A tryptophan on one of the target's loops, with a tyrosine right beside it, offers an aromatic surface for a binder to grip. The target is a bacterial CENP-V/GFA domain-containing protein, and the binder is a nanobody. All structures and binding effects here are predicted from modelled interfaces, not measured.

Target: MSAAEDQTARRTARCSCGGLTVTARGEPVQVNACSCLACQRMVGSAFSYTAFYSNDAVAIHGDHRSWREPREGGDGRWHERSFCPVCGSTVFVRLEYWPEMTGVSVGGFGDAAFPAPMGFYWTSSRHGWLETSGVEEHQAQ

Starting nanobody: QVQLVESGGGLVQAEGSLRLSCLVSGDYSDVFELGWYRQAPGKQREFVARIFGNGLIEYADSVRGRFTISKDNSKKTLYLQMGSLQPEDTAVYYCRLVSEGSYWGQGTQVTVSS

This is the structural model for those sequences.
């Protein structure tokens, strides 16, 4: 039985056209930015910005398609991005090694007040103009 | 390259206490989760307690109020203080670290006799 127990925050991320949405309950347990080349290719930008929630705090609505990207340097590791089949926006991701969690693309929330990343990963691939003041940096992972 | 070594398991009477330790060697700077999981014979491995990278702690309902998870980053050690132990807590306890992958220790046996 899963019922909402309280009035915790609810946020909804969506694709550009609105056909794919993800509603997340409460606060994310981890918020990351990553500049590894796989993440840059995944988002088509300088870094990914992802909020992780336990699966039972996430509700996915609408059609989506998924792609599994092998991780560099990992034996059979992958991440899986899920995107709207109509407009192409990636809205959520899964990590092979953390199957109990769903990552939500923070950009999909459309909320400039969303919490900052707790860490910025793979800064060795970071575009040189990008500054990460106030965020813990990790050169590789 | 991360290695996890659990210790502190053993035989204890019901209502007793144990403290488990997990020493992490290797990369420690990028931890998303440090946690304890357990597996009883014939059962699936189950979540016990974890600390997320942001410091948030979660407990399984079955251990809330009886177990306390903590860590000492200077010693790269995760702890599980287990109190009010019951025979149902008998299991192999595993330490887990999540970072660029998921890493597990070899486990330490906890046996609670009535």
């Amino acid at each position: 039985m899963s019922a909402a127990e309280d009035q915790t925050a609810r946020r909804t991320a969506r694709c550009s056209c609105g056909g794919l949405t993800v509603t997340a309950r409460g606060e994310p347990v981890q918020v990351n930015a990553c500049s590894c080349l796989a993440c840059q290719r995944m988002v088509g930008s300088a870094f990914s910005y992802t909020a992780f929630y336990s699966n039972d705090a996430v509700a996915i609505h609408g059609d989506h398609r998924s792609w599994r990207e092998p991780r560099e340097g990992g034996d059979g590791r992958w991440h899986e991005r899920s995107f709207c089949p109509v407009c192409g926006s990636t809205v959520f991701v899964r990590l092979e090694y953390w199957p109990e969690m769903t990552g939500v693309s923070v950009g999909g929330f459309g909320d400039a007040a969303f919490p900052a990343p707790m860490g910025f990963y793979w800064t060795s691939s970071r575009h040189g103009w990008l500054e990460t003041s106030g965020v813990e940096e990790h050169q590789a992972q | 390259q991360v290695q996890l070594v659990e210790s502190g398991g053993g035989l204890v009477q019901a209502e007793g206490s144990l403290r488990l330790s997990c020493l992490v060697s290797g990369d420690y700077s990028d931890v998303f989760e440090l946690g304890w999981y357990r597996q009883a014979p014939g059962k699936q491995r189950e979540f016990v307690a974890r600390i997320f990278g942001n410091g948030l702690i979660e407990y399984a309902d079955s251990v809330r109020g009886r177990f306390t998870i903590s860590k000492d980053n200077s010693k790269k050690t995760l702890y599980l203080q287990m109190g009010s132990l019951q025979p149902e807590d008998t299991a192999v306890y595993y330490c887990r670290l999540v970072s660029e992958g998921s890493y597990w220790g070899q486990g330490t046996q906890v046996t609670v006799s009535s």

Residues are numbered sequentially along each chain, not by an antibody scheme. That tryptophan is target Trp98, and binder Phe32 (CDR1), Phe52 (CDR2) and Val98 (CDR3) pack against it. Binder Arg50 and Arg96 form salt bridges with target Glu100. Each variant is built on and compared with the baseline, the best design so far.

With binder Ser29 to Gly and Val98 to Tyr, predicted binding comes out far weaker than the baseline's. Ser29 only grazes the target, whereas Val98 sits against target Tyr97 and Trp98. A large ring may not fit there, but the variant has no reliable pose, and either change could be responsible.

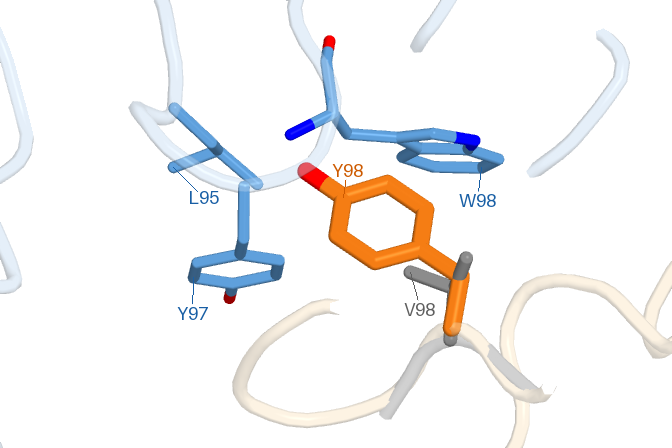
Val98 to Tyr, laid onto the baseline pose near target Tyr97 and Trp98, with the old side chain gray, the new one orange and target residues blue. Each close-up shows one of several predicted models, with close polar atoms joined by dashes; only those that persist from model to model count as bonds in the text.

Benchmarked against the baseline, the variant with binder Asp30 to Asn and Glu100 to Tyr ranks higher for predicted binding. Asn30 keeps the hydrogen bond to target His138. Tyr100 still packs on target Gln141, adds a backbone hydrogen bond to it and reaches target Trp122. Both changes also remove a negative charge, and both are carried forward.

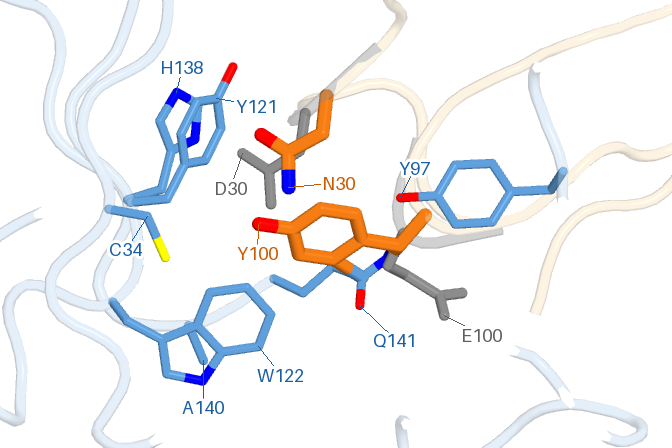
Glu100 to Tyr and Asp30 to Asn, near target Tyr121, Trp122, His138 and Gln141.

Introduce binder Ser29 to Thr and Arg96 to Lys, and predicted binding declines. Position 29 stays peripheral. Lys96 loses arginine's salt bridge to target Glu100 and its hydrogen bond to the target Tyr97 backbone. This suggests that charge alone cannot replace the branched guanidinium group, though the change is not isolated.

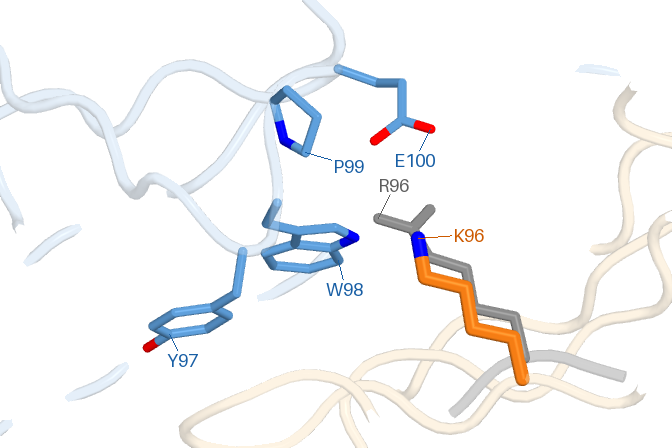
Arg96 to Lys, near target Tyr97 and Glu100.

The binder Tyr100 to Ala variant is predicted to associate about as readily as the baseline. Alanine still packs on target Gln141, but loses the hydrogen bond and the contact with target Trp122. The earlier gain may therefore owe more to removing glutamate, or to Asn30, than to the ring. The baseline keeps Tyr100.

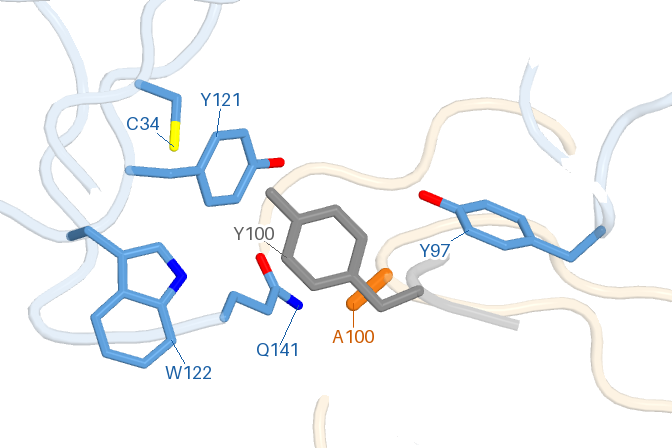
Tyr100 to Ala, near target Trp122 and Gln141.

Here binder Asn30 to Arg and Ser102 to Pro are examined, and predicted binding is greatly diminished. Asn30 in the baseline touches target Tyr121 and His138, while Ser102 rests on target Tyr97. Arginine adds length and proline constrains the backbone, but no dependable structure emerges to show which matters.

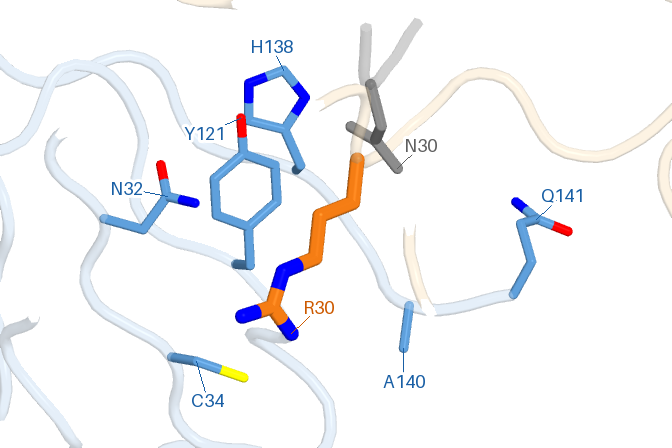
Asn30 to Arg, near target Tyr121 and His138.

With binder Asn54 to Ile and Val98 to Met, computed binding comes out much weaker. Isoleucine's side chain cannot reproduce Asn54's hydrogen bond to the target Pro28 backbone, and methionine may crowd target Tyr97 and Trp98. Both ideas are tentative, since the complex is not modelled convincingly.

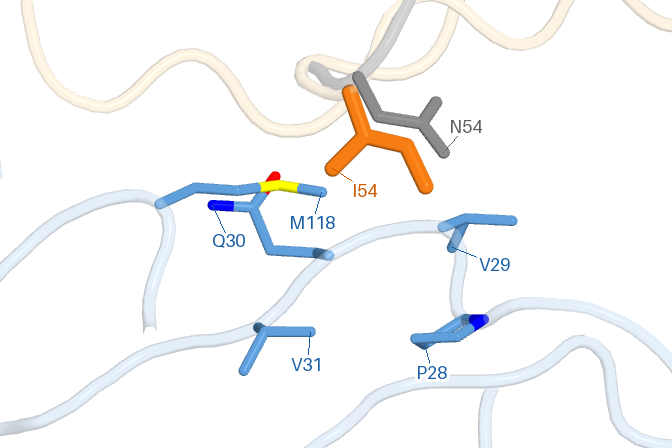
Asn54 to Ile, laid onto the baseline pose near target Pro28, Val29 and Met118.

The variant with binder Asp27 to Asn and Asn54 to Tyr ranks far below the baseline for predicted binding. Position 27 loses a marginal touch on target Gln141. Tyr54 trades contacts with target Pro28 and Val29 for packing on target Gln30 and a hydrogen bond to the target Met118 backbone. New contacts need not make up for old ones, and a small polar residue may suit this spot better.

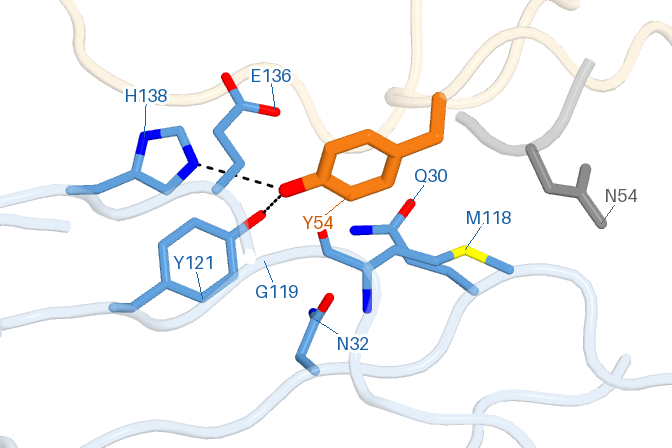
Asn54 to Tyr, near target Gln30 and Met118.

Introduce binder Arg50 to Lys and Phe52 to Arg, and the result is a steep predicted decline. Arg50 normally pairs with target Glu100, and Phe52 covers target Val29, Trp98 and Met101. Placing a charge on that nonpolar patch is plausibly costly, although the variant yields no trustworthy pose.

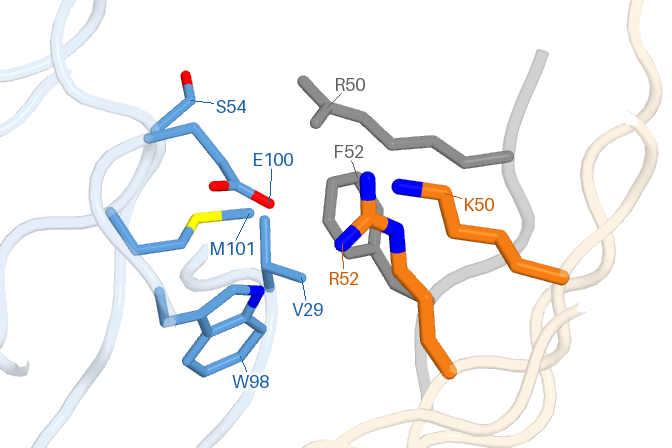
Phe52 to Arg and Arg50 to Lys, near target Val29, Trp98, Glu100 and Met101.

The binder Ser102 to Tyr variant is expected to associate far less readily than the baseline. Serine fits against target Tyr97, while with tyrosine the placement of the nanobody becomes uncertain. This single change suggests there is little room for a ring.

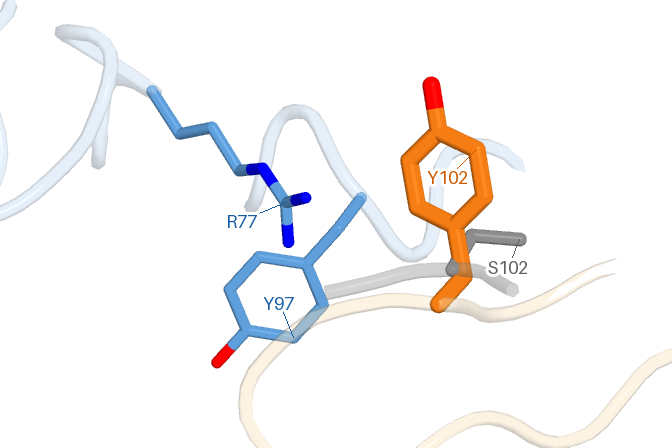
Ser102 to Tyr, near target Arg77 and Tyr97.

Here binder Phe52 to Val is examined, and modelled binding drops sharply. Valine still touches target Val29 but no longer reaches target Trp98 or Met101. A new hydrogen bond from binder Tyr37 to target Glu100 does not compensate. Being nonpolar seems insufficient: the side chain must also span the patch.

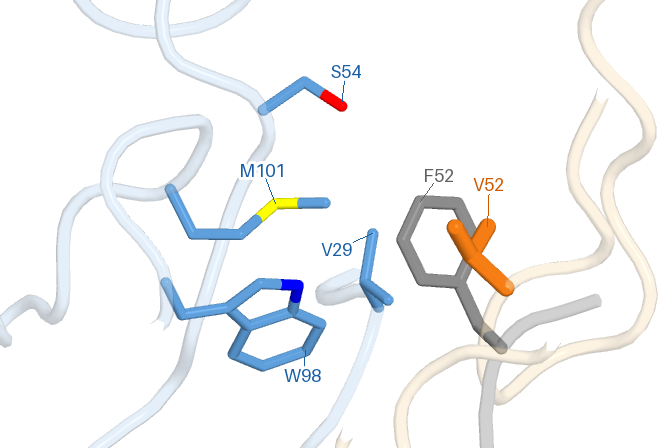
Phe52 to Val, near target Val29, Trp98 and Met101.

With binder Ser29 to Lys and Phe32 to Arg, predicted binding comes out weaker. Lys29 makes no lasting contact. Arg32 keeps packing on target Gln30 and Trp98 and adds Leu95, but loses target Tyr121. These largely nonpolar surroundings probably prefer a ring to a charge.

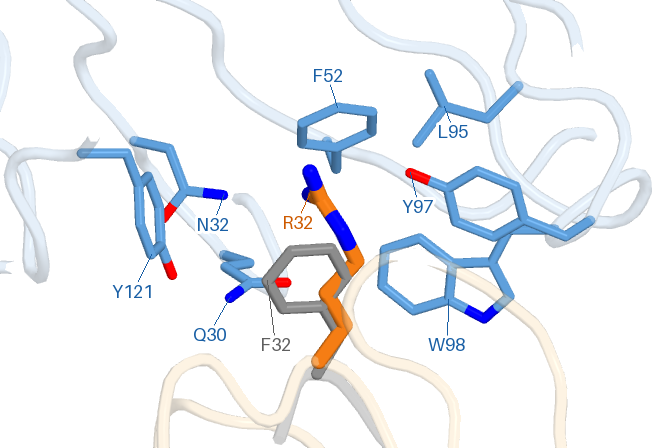
Phe32 to Arg, near target Gln30, Leu95, Trp98 and Tyr121.

Against the baseline, the binder Tyr103 to Leu variant ranks about equally for predicted binding. Tyrosine brushes target Arg77 and leucine brushes target Asp75, as befits an edge position. Contacts shift elsewhere with no clear net effect, and Tyr103 stays.

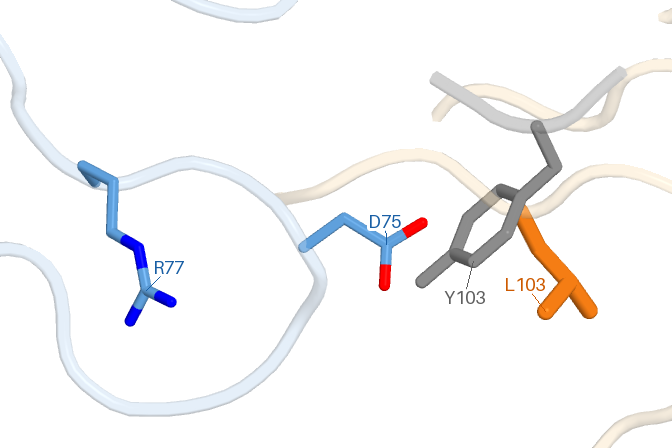
Tyr103 to Leu, near target Asp75 and Arg77.

Introduce binder Phe32 to Trp and Gly101 to Asn, and predicted binding improves. The larger ring keeps phenylalanine's contacts, extends to target Asn32, Leu95 and Tyr97, and hydrogen-bonds to target Tyr121. Asn101 hydrogen-bonds to target Arg77, which glycine only skims, and binder Tyr100 gains contacts too. Either change could supply the benefit, and both enter the baseline.

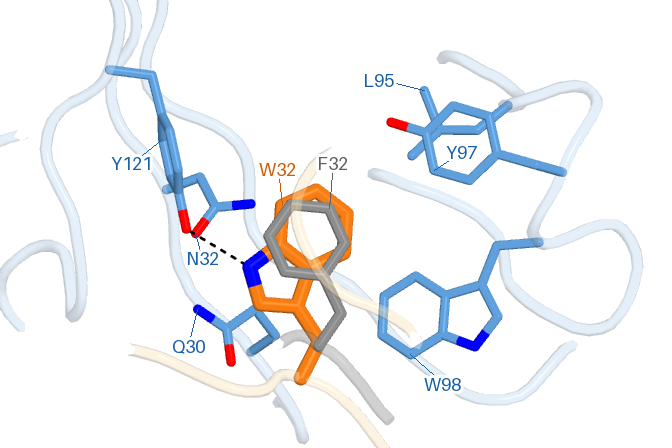
Phe32 to Trp, near target Asn32, Leu95, Trp98 and Tyr121.

The binder Ser102 to Asp variant is predicted to associate more readily than the baseline. Aspartate still packs on target Tyr97, and a salt bridge to target Arg77 replaces a backbone hydrogen bond. A compact acid appears to match both the space and the charge. Although binder Asn30 loses its hydrogen bond to target His138, this variant becomes the baseline.

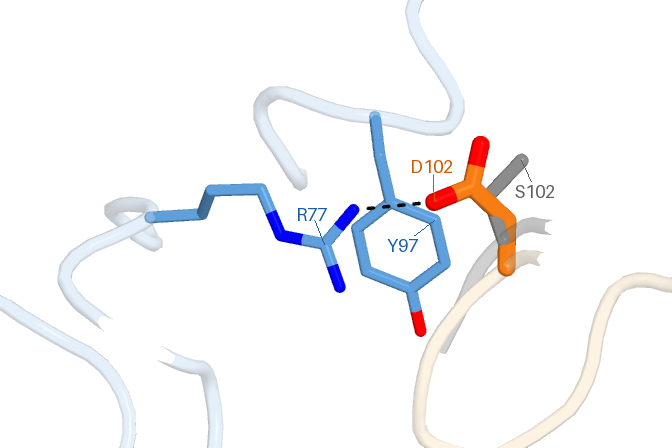
Ser102 to Asp, near target Arg77 and Tyr97.

Here binder Trp32 to His and Arg96 to Ile are examined, and predicted binding is severely diminished. Histidine offers less surface than tryptophan to target Leu95, Trp98 and Tyr121, and isoleucine cannot form a salt bridge with target Glu100. With no credible pose, their effects cannot be separated.

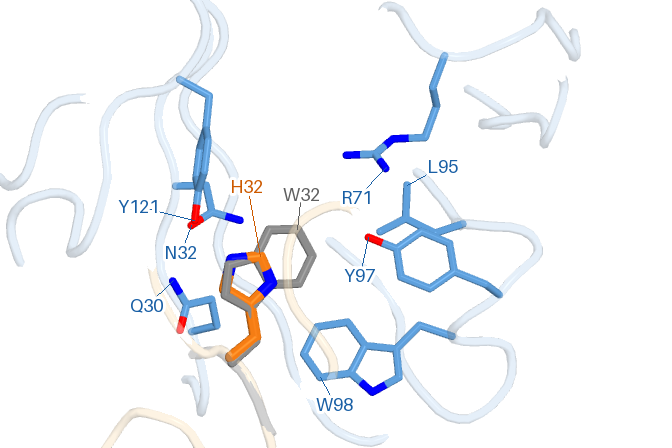
Trp32 to His, laid onto the baseline pose near target Leu95, Trp98 and Tyr121.

With binder Gly53 to Leu and Asp102 to Trp, computed binding comes out far weaker. Leu53 packs on target Met118, where glycine lies lightly against target Val29 and Gln30. Trp102 packs on target Arg77 and Tyr97 but forfeits the salt bridge, and binder Arg96 loses its hydrogen bond to target Tyr97. This fits the earlier result with a ring at 102, though Leu53 may contribute.

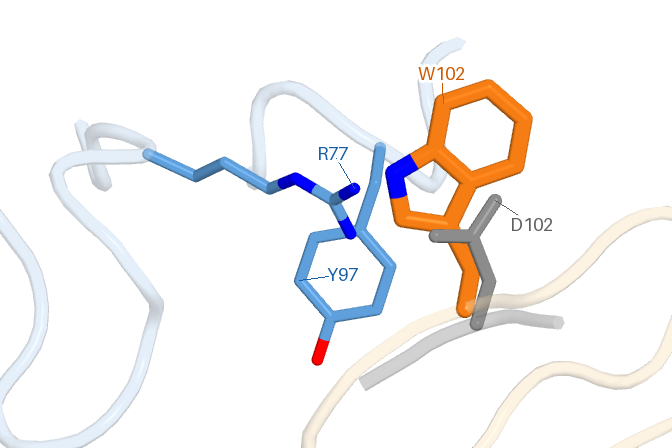
Asp102 to Trp, near target Arg77 and Tyr97.

The variant with binder Val98 to Leu and Asp102 to Asn ranks below the baseline for predicted binding. Leucine keeps valine's partners, target Tyr97 and Trp98. Asparagine, similar to aspartate in size but neutral, loses the salt bridge to target Arg77, and neighbouring binder Ser99 and Asn101 lose hydrogen bonds. The missing charge is a likely cause, but leucine is not ruled out.

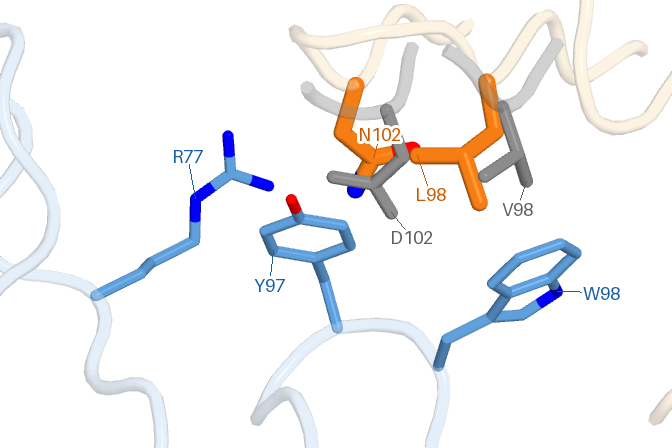
Val98 to Leu and Asp102 to Asn, near target Arg77, Tyr97 and Trp98.

The best design overall carries Asp30 to Asn, Phe32 to Trp, Glu100 to Tyr, Gly101 to Asn and Ser102 to Asp. Its interface is modelled with confidence, and its predicted binding is far better than that of the starting nanobody.

Final nanobody: QVQLVESGGGLVQAEGSLRLSCLVSGDYSNVWELGWYRQAPGKQREFVARIFGNGLIEYADSVRGRFTISKDNSKKTLYLQMGSLQPEDTAVYYCRLVSYNDYWGQGTQVTVSS

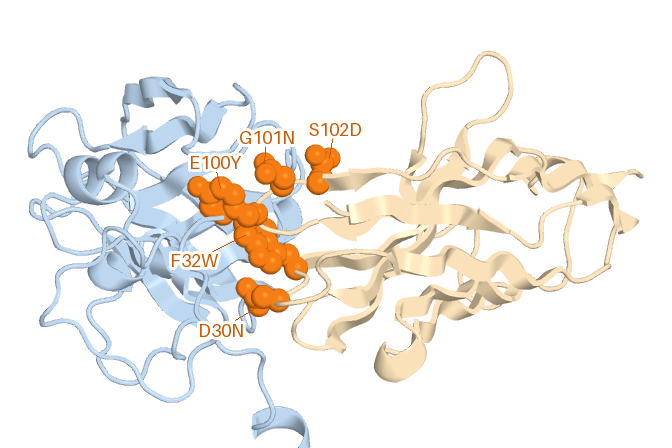
The final complex, with the target pale blue, the binder pale orange and side chains that differ from the start as orange spheres.

The predictions favor a binder that surrounds target Trp98 with phenylalanine at 52, tryptophan at 32 and compact valine at 98. Around this core, they favor arginines at binder 50 and 96 facing target Glu100, and aspartate at 102 with asparagine at 101 facing target Arg77. Asparagines at binder 30 and 54 supply hydrogen bonds at the rim. Binder 100 and 103 tolerated smaller side chains when tested, although Tyr100 makes broader contact in the final design.

The clearest things to avoid are shrinking binder Phe52 and putting a ring at 102. Positive charge at binder 32 or 52, larger residues at 54 or 98, and loss of either arginine also look unfavorable, with less certainty because each was tested alongside another change.